The target is lipoate--protein ligase from a Candidatus Bathyarchaeota archaeon.

Target sequence: MCTPIKNGQTDLALSRQRIHTADYKAPGGKLVRVTIIEDSGIIRQAQITGDFFLLPEESLTRLEQSLIGIMITESAVKKVVDDFFTETGAQGLGVTREDFAKAITSVKEPD

Starting minibinder sequence: SEEAIIAILNELADLLLDTDDPEIKEYAKEKIRKLIRKYEKNGLSAEEIRELADEIIAEFEEFKAKHNQ

Modelled complex:
Amino acid sequence: MCTPIKNGQTDLALSRQRIHTADYKAPGGKLVRVTIIEDSGIIRQAQITGDFFLLPEESLTRLEQSLIGIMITESAVKKVVDDFFTETGAQGLGVTREDFAKAITSVKEPD
Amino acid sequence: SEEAIIAILNELADLLLDTDDPEIKEYAKEKIRKLIRKYEKNGLSAEEIRELADEIIAEFEEFKAKHNQ
């Protein structure tokens, strides 16, 4: 439980979820917007939107789902993204697999 | 072929999304999304996709003309 911040109980070793949003402008000008709910550096939910398309269109949900449970690091994100494109054969319109990886890792800005 | 279809869709997206105007951009995105869904659902040929893309371009130019009035 818990919120930008949140509430109570046993279970309830307090686990804080944080929401991050980043806009990444891919080379060639297409926007990739990533919103991540994370807990202790682990992705709990991801939404990816923007001025791009995937073919098949529904493959985006699979990418979003495959990010759940990984750490927000360049290497972990790159592996999940590369595996996604390899396994599905999806085609990005206006964006590359590298663009997605950079967009996702960009949610972790330095202090 | 799938390569030809992807090339047409990329060309369409590049043409229509070359704008900073959010209303024009959303119109373009919805038209492109509907074409992609139609392709996925019906298995359209590259020739059919080209024809639909040309129709979308014509509709888009008309929308832009009205939007700028």
């Amino acid at each position: 439980m818990c919120t930008p911040i949140k509430n109570g109980q046993t279970d309830l070793a307090l686990s804080r979820q944080r929401i991050h949003t980043a806009d990444y402008k891919a080379p060639g000008g297409k926007l990739v917007r990533v919103t991540i709910i994370e807990d202790s550096g682990i992705i709990r939910q991801a939404q990816i939107t923007g001025d791009f398309f995937l073919l098949p269109e529904e493959s985006l949900t699979r990418l979003e789902q495959s990010l759940i449970g990984i750490m927000i690091t360049e290497s972990a994100v790159k592996k999940v993204v590369d595996d996604f494109f390899t396994e599905t054969g999806a085609q990005g319109l206006g964006v590359t697999r590298e663009d997605f990886a950079k967009a996702i890792t960009s949610v972790k800005e330095p202090d | 072929s799938e390569e030809a279809i992807i090339a047409i869709l990329n060309e369409l997206a590049d043409l229509l999304l070359d704008t900073d105007d959010p209303e024009i951009k959303e119109y373009a995105k919805e038209k492109i999304r509907k074409l992609i869904r139609k392709y996925e659902k019906n298995g359209l040929s590259a020739e059919e996709i080209r024809e639909l893309a040309d129709e979308i371009i014509a509709e888009f130019e008309e929308f832009k003309a009205k939007h700028n009035q």

All structures and changes in binding described here are computational predictions, with no laboratory measurement behind them.

Leu9Val + Ile36Met ranks lower than the starting design. In the binder's first helix, the shorter Val9 still touches the target's Leu93, while in the second, Met36 keeps the target's Phe53 but trades Leu93 for Leu55. Either change could loosen the fit against this hydrophobic patch.

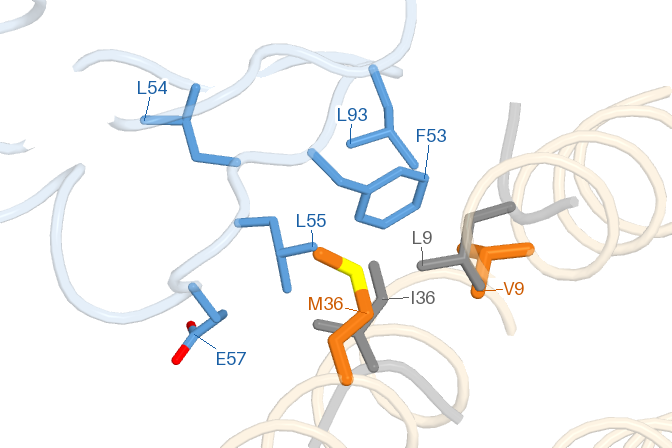
Leu9Val + Ile36Met near the target's Phe53, Leu55 and Leu93, with old side chains in gray, new ones in orange and target residues in blue. Each close-up shows one of several predicted models, with close polar atoms joined by dashes; only those that persist from model to model count as bonds in the text.

Arg33Tyr + Ile36Thr is predicted to bind far more weakly, and no reliable binding arrangement emerges. Both changes lie in the second helix. Tyrosine cannot replace the salt bridge from Arg33 to the target's Glu57, and threonine puts a hydroxyl group where Ile36 met the target's Phe53 and Leu93.

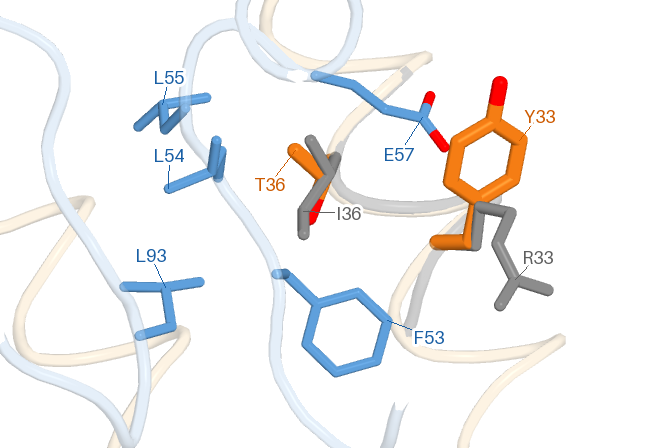
Arg33Tyr + Ile36Thr laid onto the earlier design's pose, near the target's Phe53, Glu57 and Leu93.

With Ile6Val + Leu17Ile, the modelled interface improves, and this mutant becomes the running best. Val6, in the first helix, keeps the target's Gln91 but gives up Leu55 and Leu93. In the loop between the helices, Ile17 moves from the target's Lys30 to Asp51 and Phe53, and the binder's Ala13 and Arg33 also reach Phe53. Fuller enclosure of that ring may explain the gain, though neither change is tested alone.

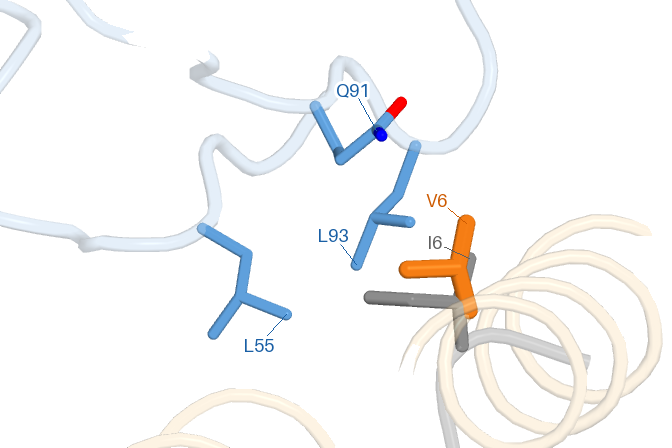
Ile6Val beside the target's Leu55, Gln91 and Leu93.

Ile17Leu + Lys29Arg ranks far below the running best. The restored loop leucine only grazes the target. Arg29, in the second helix, retains the salt bridge to the target's Asp51 and the contact with Phe53, but loses lysine's hydrogen bond to the Gly50 backbone. The binder's Ala13 and Arg33 also leave Phe53, a loss that a renewed bridge from Arg33 to the target's Glu57 apparently cannot offset.

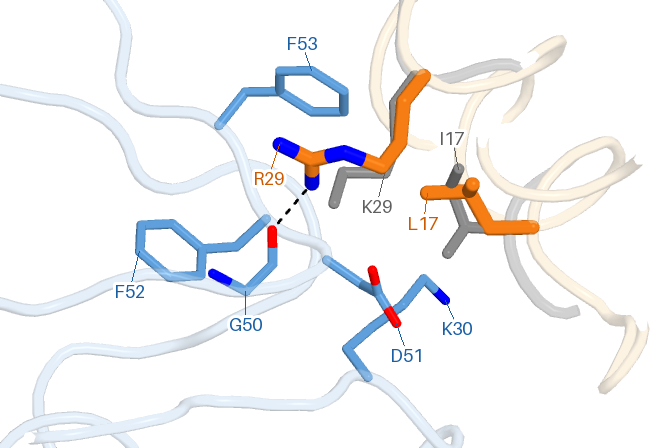
Ile17Leu + Lys29Arg near the target's Lys30, Gly50, Asp51 and Phe53.

The predicted effect of Ile17Asp + Lys29Ser is negative. Asp17 forms a salt bridge with the target's Lys30, but also brings a negative charge close to its Asp51. Ser29 still touches the target's Phe53, yet is too short and lacks the charge to replace lysine's bonds to Gly50 and Asp51. The target's aspartate thus loses a partner and gains a probably repulsive neighbour.

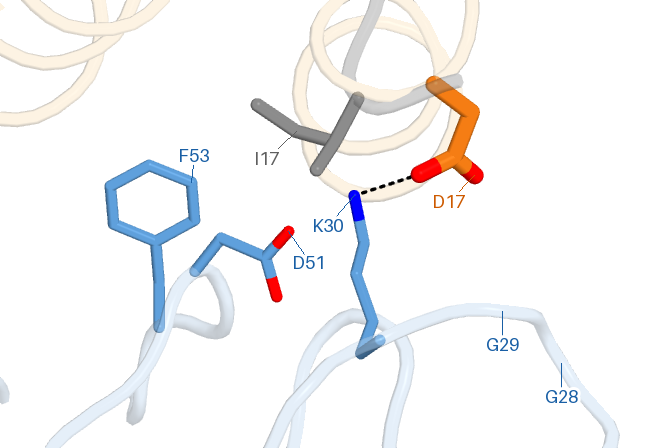
Ile17Asp beside the target's Lys30, Asp51 and Phe53.

Ala13Tyr + Lys29Arg is predicted to weaken binding. Tyr13 extends from the first helix across the target's Lys30, Asp51 to Phe53, Leu93 and Gly94, and hydrogen-bonds to the Asp51 backbone. Arg29 bonds to the target's Gly50 and Asp51 backbones but makes no salt bridge, and the bridge from the binder's Asp14 to the target's Lys30 also disappears. The added surface may not repay these lost charge pairs.

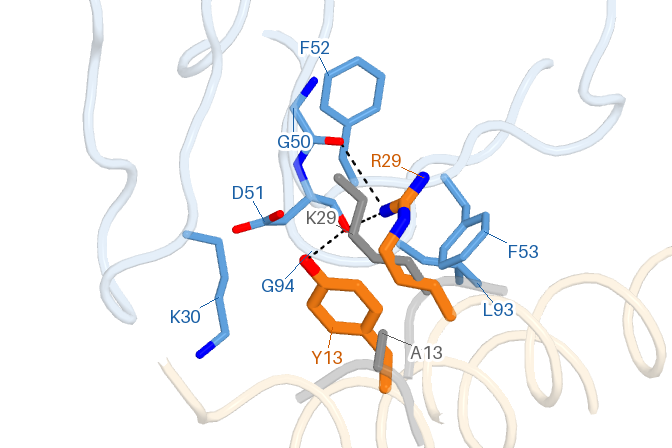
Ala13Tyr + Lys29Arg among the target's Lys30, Gly50, Asp51, Phe53 and Leu93.

For Val6Gln + Lys25Ala, the modelled interface deteriorates sharply, leaving the binder's placement uncertain. Glutamine puts a longer, polar side chain where valine met the target's Gln91. Alanine removes the salt bridge from the second helix's Lys25 to the target's Asp51. Either loss could be responsible.

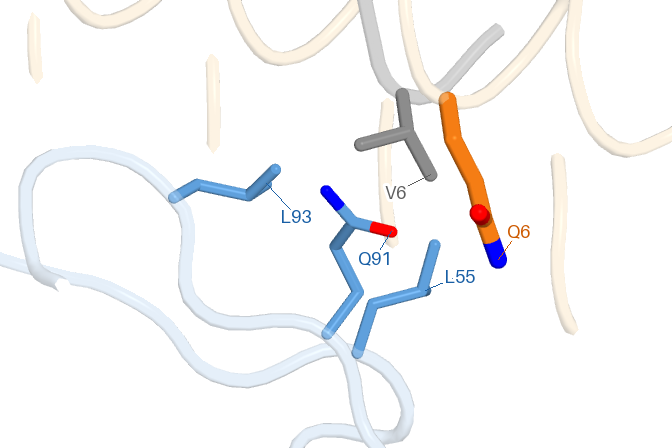
Val6Gln near the target's Leu55, Gln91 and Leu93.

Lys29Tyr ranks far lower, with no dependable model of the complex. This single change isolates a lysine that does three jobs: its amino group bonds to the target's Gly50 backbone and pairs with Asp51, while its carbon chain lies against Phe53. A rigid, uncharged ring is unlikely to reproduce that combination.

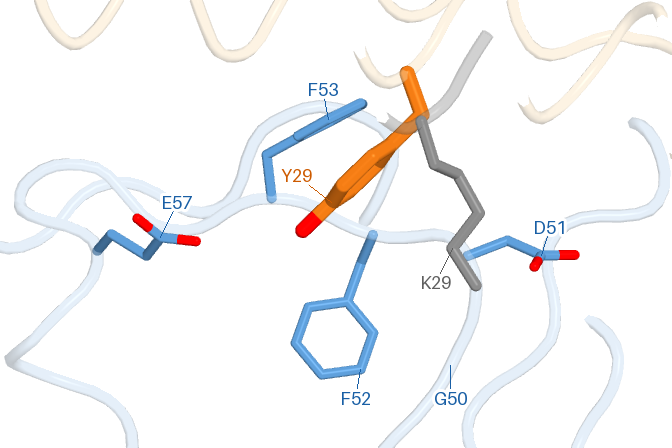
Lys29Tyr beside the target's Gly50, Asp51 and Phe53.

Ile17Phe + Tyr39Thr is predicted to bind more weakly. Phe17 reaches the target's Asp51 and Phe53, as isoleucine did, but the small Thr39 in the second helix loses tyrosine's contact with the target's Leu55. The binder's Glu40 also leaves Leu55, and Ala13 leaves Phe53. A new salt bridge from the binder's Asp20 to the target's Lys25 seems insufficient to offset the thinner hydrophobic cover.

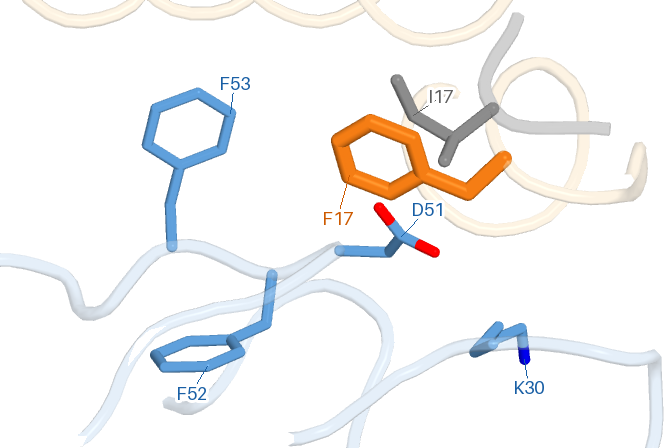
Ile17Phe near the target's Lys30, Asp51 and Phe53.

Ile36Glu has a strongly negative predicted effect, and the binder finds no well-defined position. The isoleucine rested against the target's Phe53. Glutamate would put a charge on this nonpolar surface, near the target's acidic Glu57, where shedding its surrounding water is probably costly.

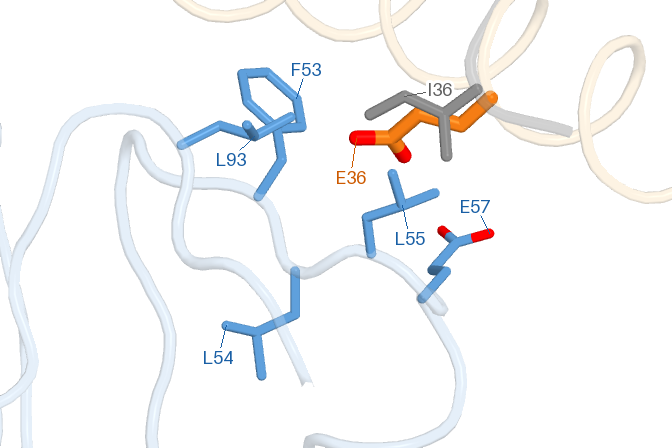
Ile36Glu laid onto the earlier design's pose, near the target's Phe53, Leu55 and Glu57.

Ile5Val + Glu23Val ranks higher and is carried forward as the running best. Neither position, in the first and second helix respectively, touches the target consistently before or after the change. The binder's Glu40 no longer sits close to the like charge of the target's Glu57, but the contacts offer no direct explanation for the gain.

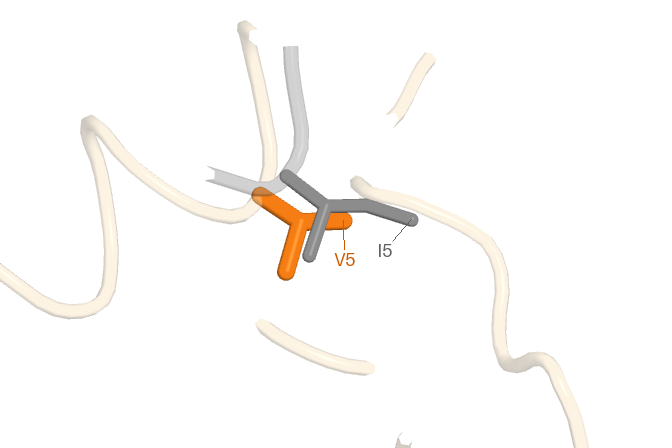
Ile5Val, with no target residue close enough to be drawn.

Ile32Phe + Glu40Asp is predicted to weaken binding greatly. Both changes are in the second helix. Phe32 adds the target's Leu93 to the existing Phe53 contact, but the binder's Ala13 loses Phe53, perhaps through crowding. The shorter Asp40 keeps the target's Pro56 and the hydrogen bond to the Glu57 backbone, yet misses Leu55 and lies near the like charge of Glu58.

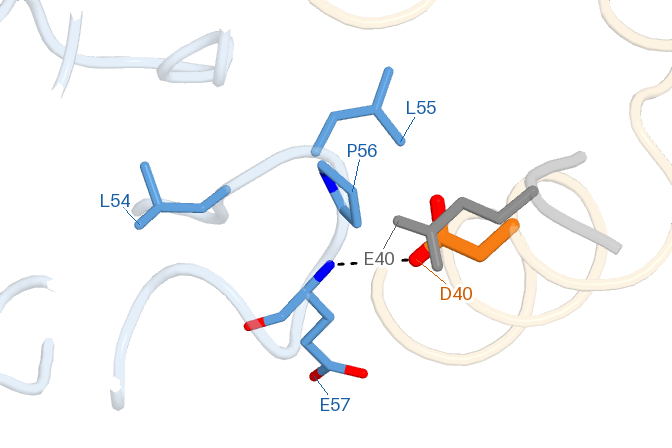
Glu40Asp beside the target's Leu55, Pro56 and Glu57.

Asn10Tyr + Tyr39Leu also ranks far lower. In the first helix, Tyr10 still touches the target's Leu93, but its hydrogen bond goes to the backbone of Gly92 instead of Gly94. Leu39, like threonine before it, fails to hold the target's Leu55. Other contacts rearrange, with the binder's Leu16 replacing Ile17 on the target's Phe53, suggesting that the original side chains seat the binder better.

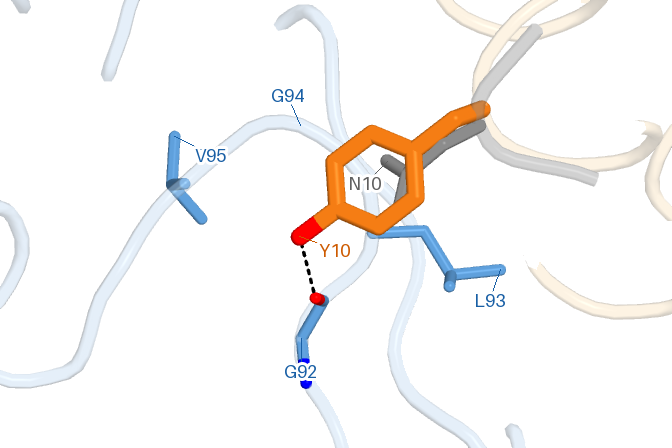
Asn10Tyr beside the target's Gly92, Leu93 and Gly94.

With Ile36Arg, the modelled interface deteriorates severely and no credible docking remains. A positive charge fares as poorly as a negative one where isoleucine met the target's Phe53. This points to a need for a compact, nonpolar side chain, whatever attraction the target's nearby Glu57 might offer.

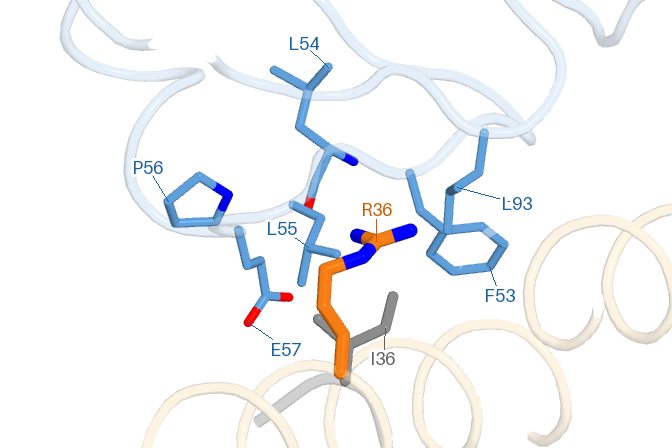
Ile36Arg laid onto the earlier design's pose, near the target's Phe53, Glu57 and Leu93.

The predicted effect of Leu9Tyr is negative. Leucine touched only the target's Leu93, whereas tyrosine also reaches Phe53 and Gly94 and hydrogen-bonds to the Asp51 backbone. However, the binder's Asn10 loses Leu93, and its Ala13 and Ile17 lose Phe53. The large ring appears to make its contacts at its neighbours' expense.

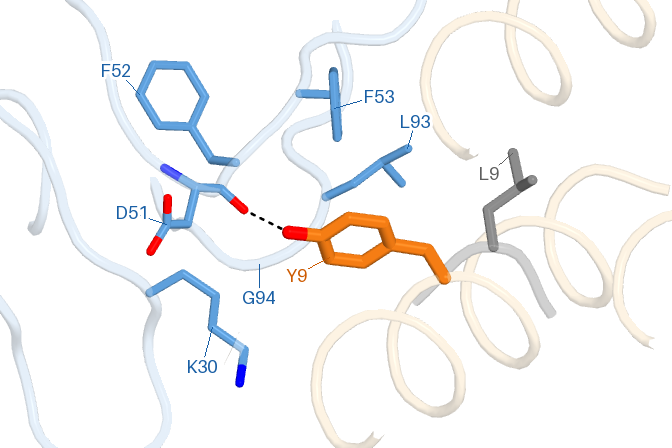
Leu9Tyr among the target's Asp51, Phe53, Leu93 and Gly94.

Ala13Ile is predicted to strengthen binding and becomes the running best. Alanine reached only the target's Phe53, while isoleucine also meets Lys30, Leu93 and Gly94, although the binder's Arg33 slips off Phe53. The branched hydrocarbon probably fills spare room between these target residues. Unlike in the mutant carrying Tyr13, the salt bridge from the binder's Asp14 to the target's Lys30 survives.

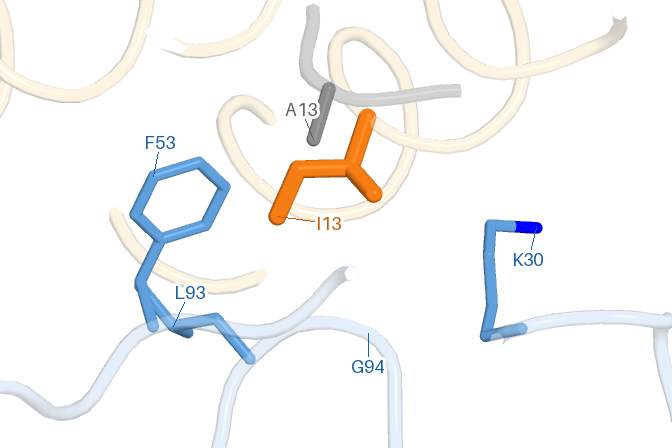
Ala13Ile among the target's Lys30, Phe53, Leu93 and Gly94.

Lys25Ala + Ile36His ranks far below the new running best and yields no trustworthy bound structure. Alanine again removes a salt bridge to the target's Asp51, and histidine sets a polar ring where isoleucine met the target's Phe53 and Leu93. Given the other results at position 36, histidine alone might suffice, so the importance of the binder's Lys25 remains unresolved.

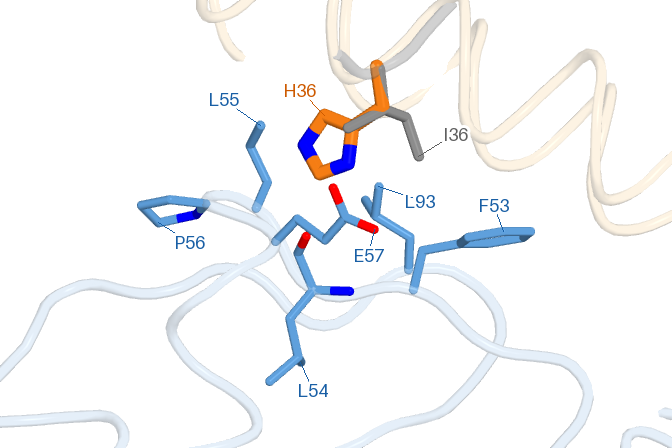
Ile36His laid onto the earlier design's pose, near the target's Phe53, Leu55 and Leu93.

Ile17Leu + Lys34Glu leaves predicted binding essentially unchanged, and the running best is retained. Leu17 only brushes the target's Lys30, Asp51 and Phe53, all of which isoleucine contacted, and the binder's Asp14 loses its bridge to Lys30. Position 34, in the second helix, has no stable target contact with either charge. This tolerance hints that Lys29Arg drove the earlier loss with Leu17, though Ile13 may now compensate.

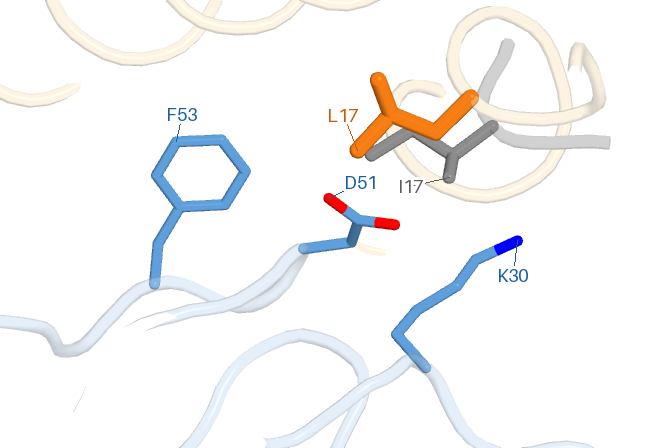
Ile17Leu near the target's Lys30, Asp51 and Phe53.

Ile13Thr + Arg33Lys is predicted to bind more weakly. The smaller, polar Thr13 keeps the target's Phe53 but gives up Lys30, Leu93 and Gly94, and the binder's Val6 loses its contact with Leu93. Position 33 is marginal to the interface as either arginine or lysine, so reduced filling at position 13 is the likelier cause.

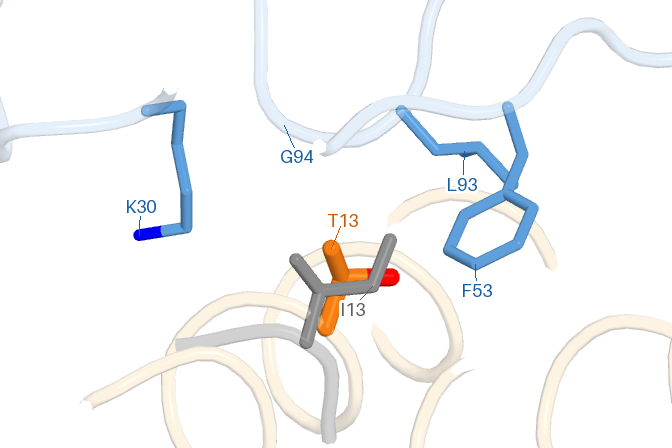
Ile13Thr among the target's Lys30, Phe53, Leu93 and Gly94.

The best design overall is Ile5Val + Ile6Val + Ala13Ile + Leu17Ile + Glu23Val. It ranks far higher than the start, and its interface is predicted with confidence.

Final sequence: SEEAVVAILNELIDLLIDTDDPVIKEYAKEKIRKLIRKYEKNGLSAEEIRELADEIIAEFEEFKAKHNQ

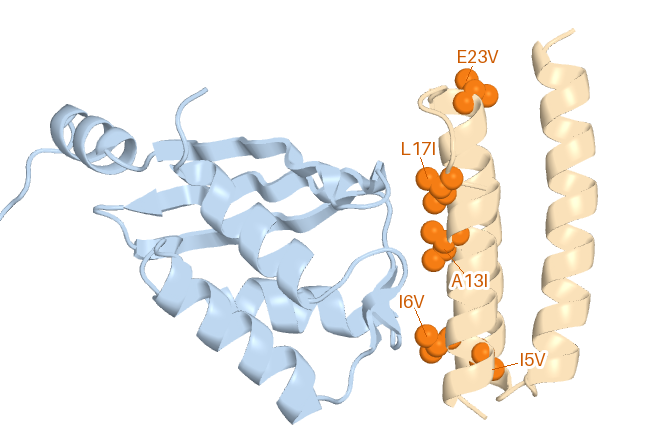
The final complex, with the target in pale blue, the binder in pale orange and side chains that differ from the start as orange spheres.

The predictions favor a binder that covers the target's Phe53 and Leu93 with medium-sized aliphatic side chains. Isoleucines at binder positions 13 and 36 touch both residues, supported by Val6, Leu9, Ile32 and, less critically, Ile17. The best polar anchor is the binder's Lys29, which combines a salt bridge to the target's Asp51 with a hydrogen bond to its Gly50 backbone and contact with Phe53.

Around this centre, the favored design pairs binder Lys25 with target Asp51, binder Asp14 with target Lys30, and binder Arg37 with target Glu57. The binder's Asn10 bonds to the target's Gly94 backbone, and its Tyr39 and Glu40 are long enough to cover the target's Leu55. None of these supporting residues is tested alone, so their roles are less certain.

The predictions disfavor charged or polar side chains at binder position 36, replacement of Lys29, and shorter side chains at 39 and 40. They also disfavor new aromatic rings at 9, 13 and 32, where mutants gain contacts but lose others nearby. Against this target, they reward filling the space around Phe53 while keeping the surrounding salt bridges and backbone hydrogen bonds intact.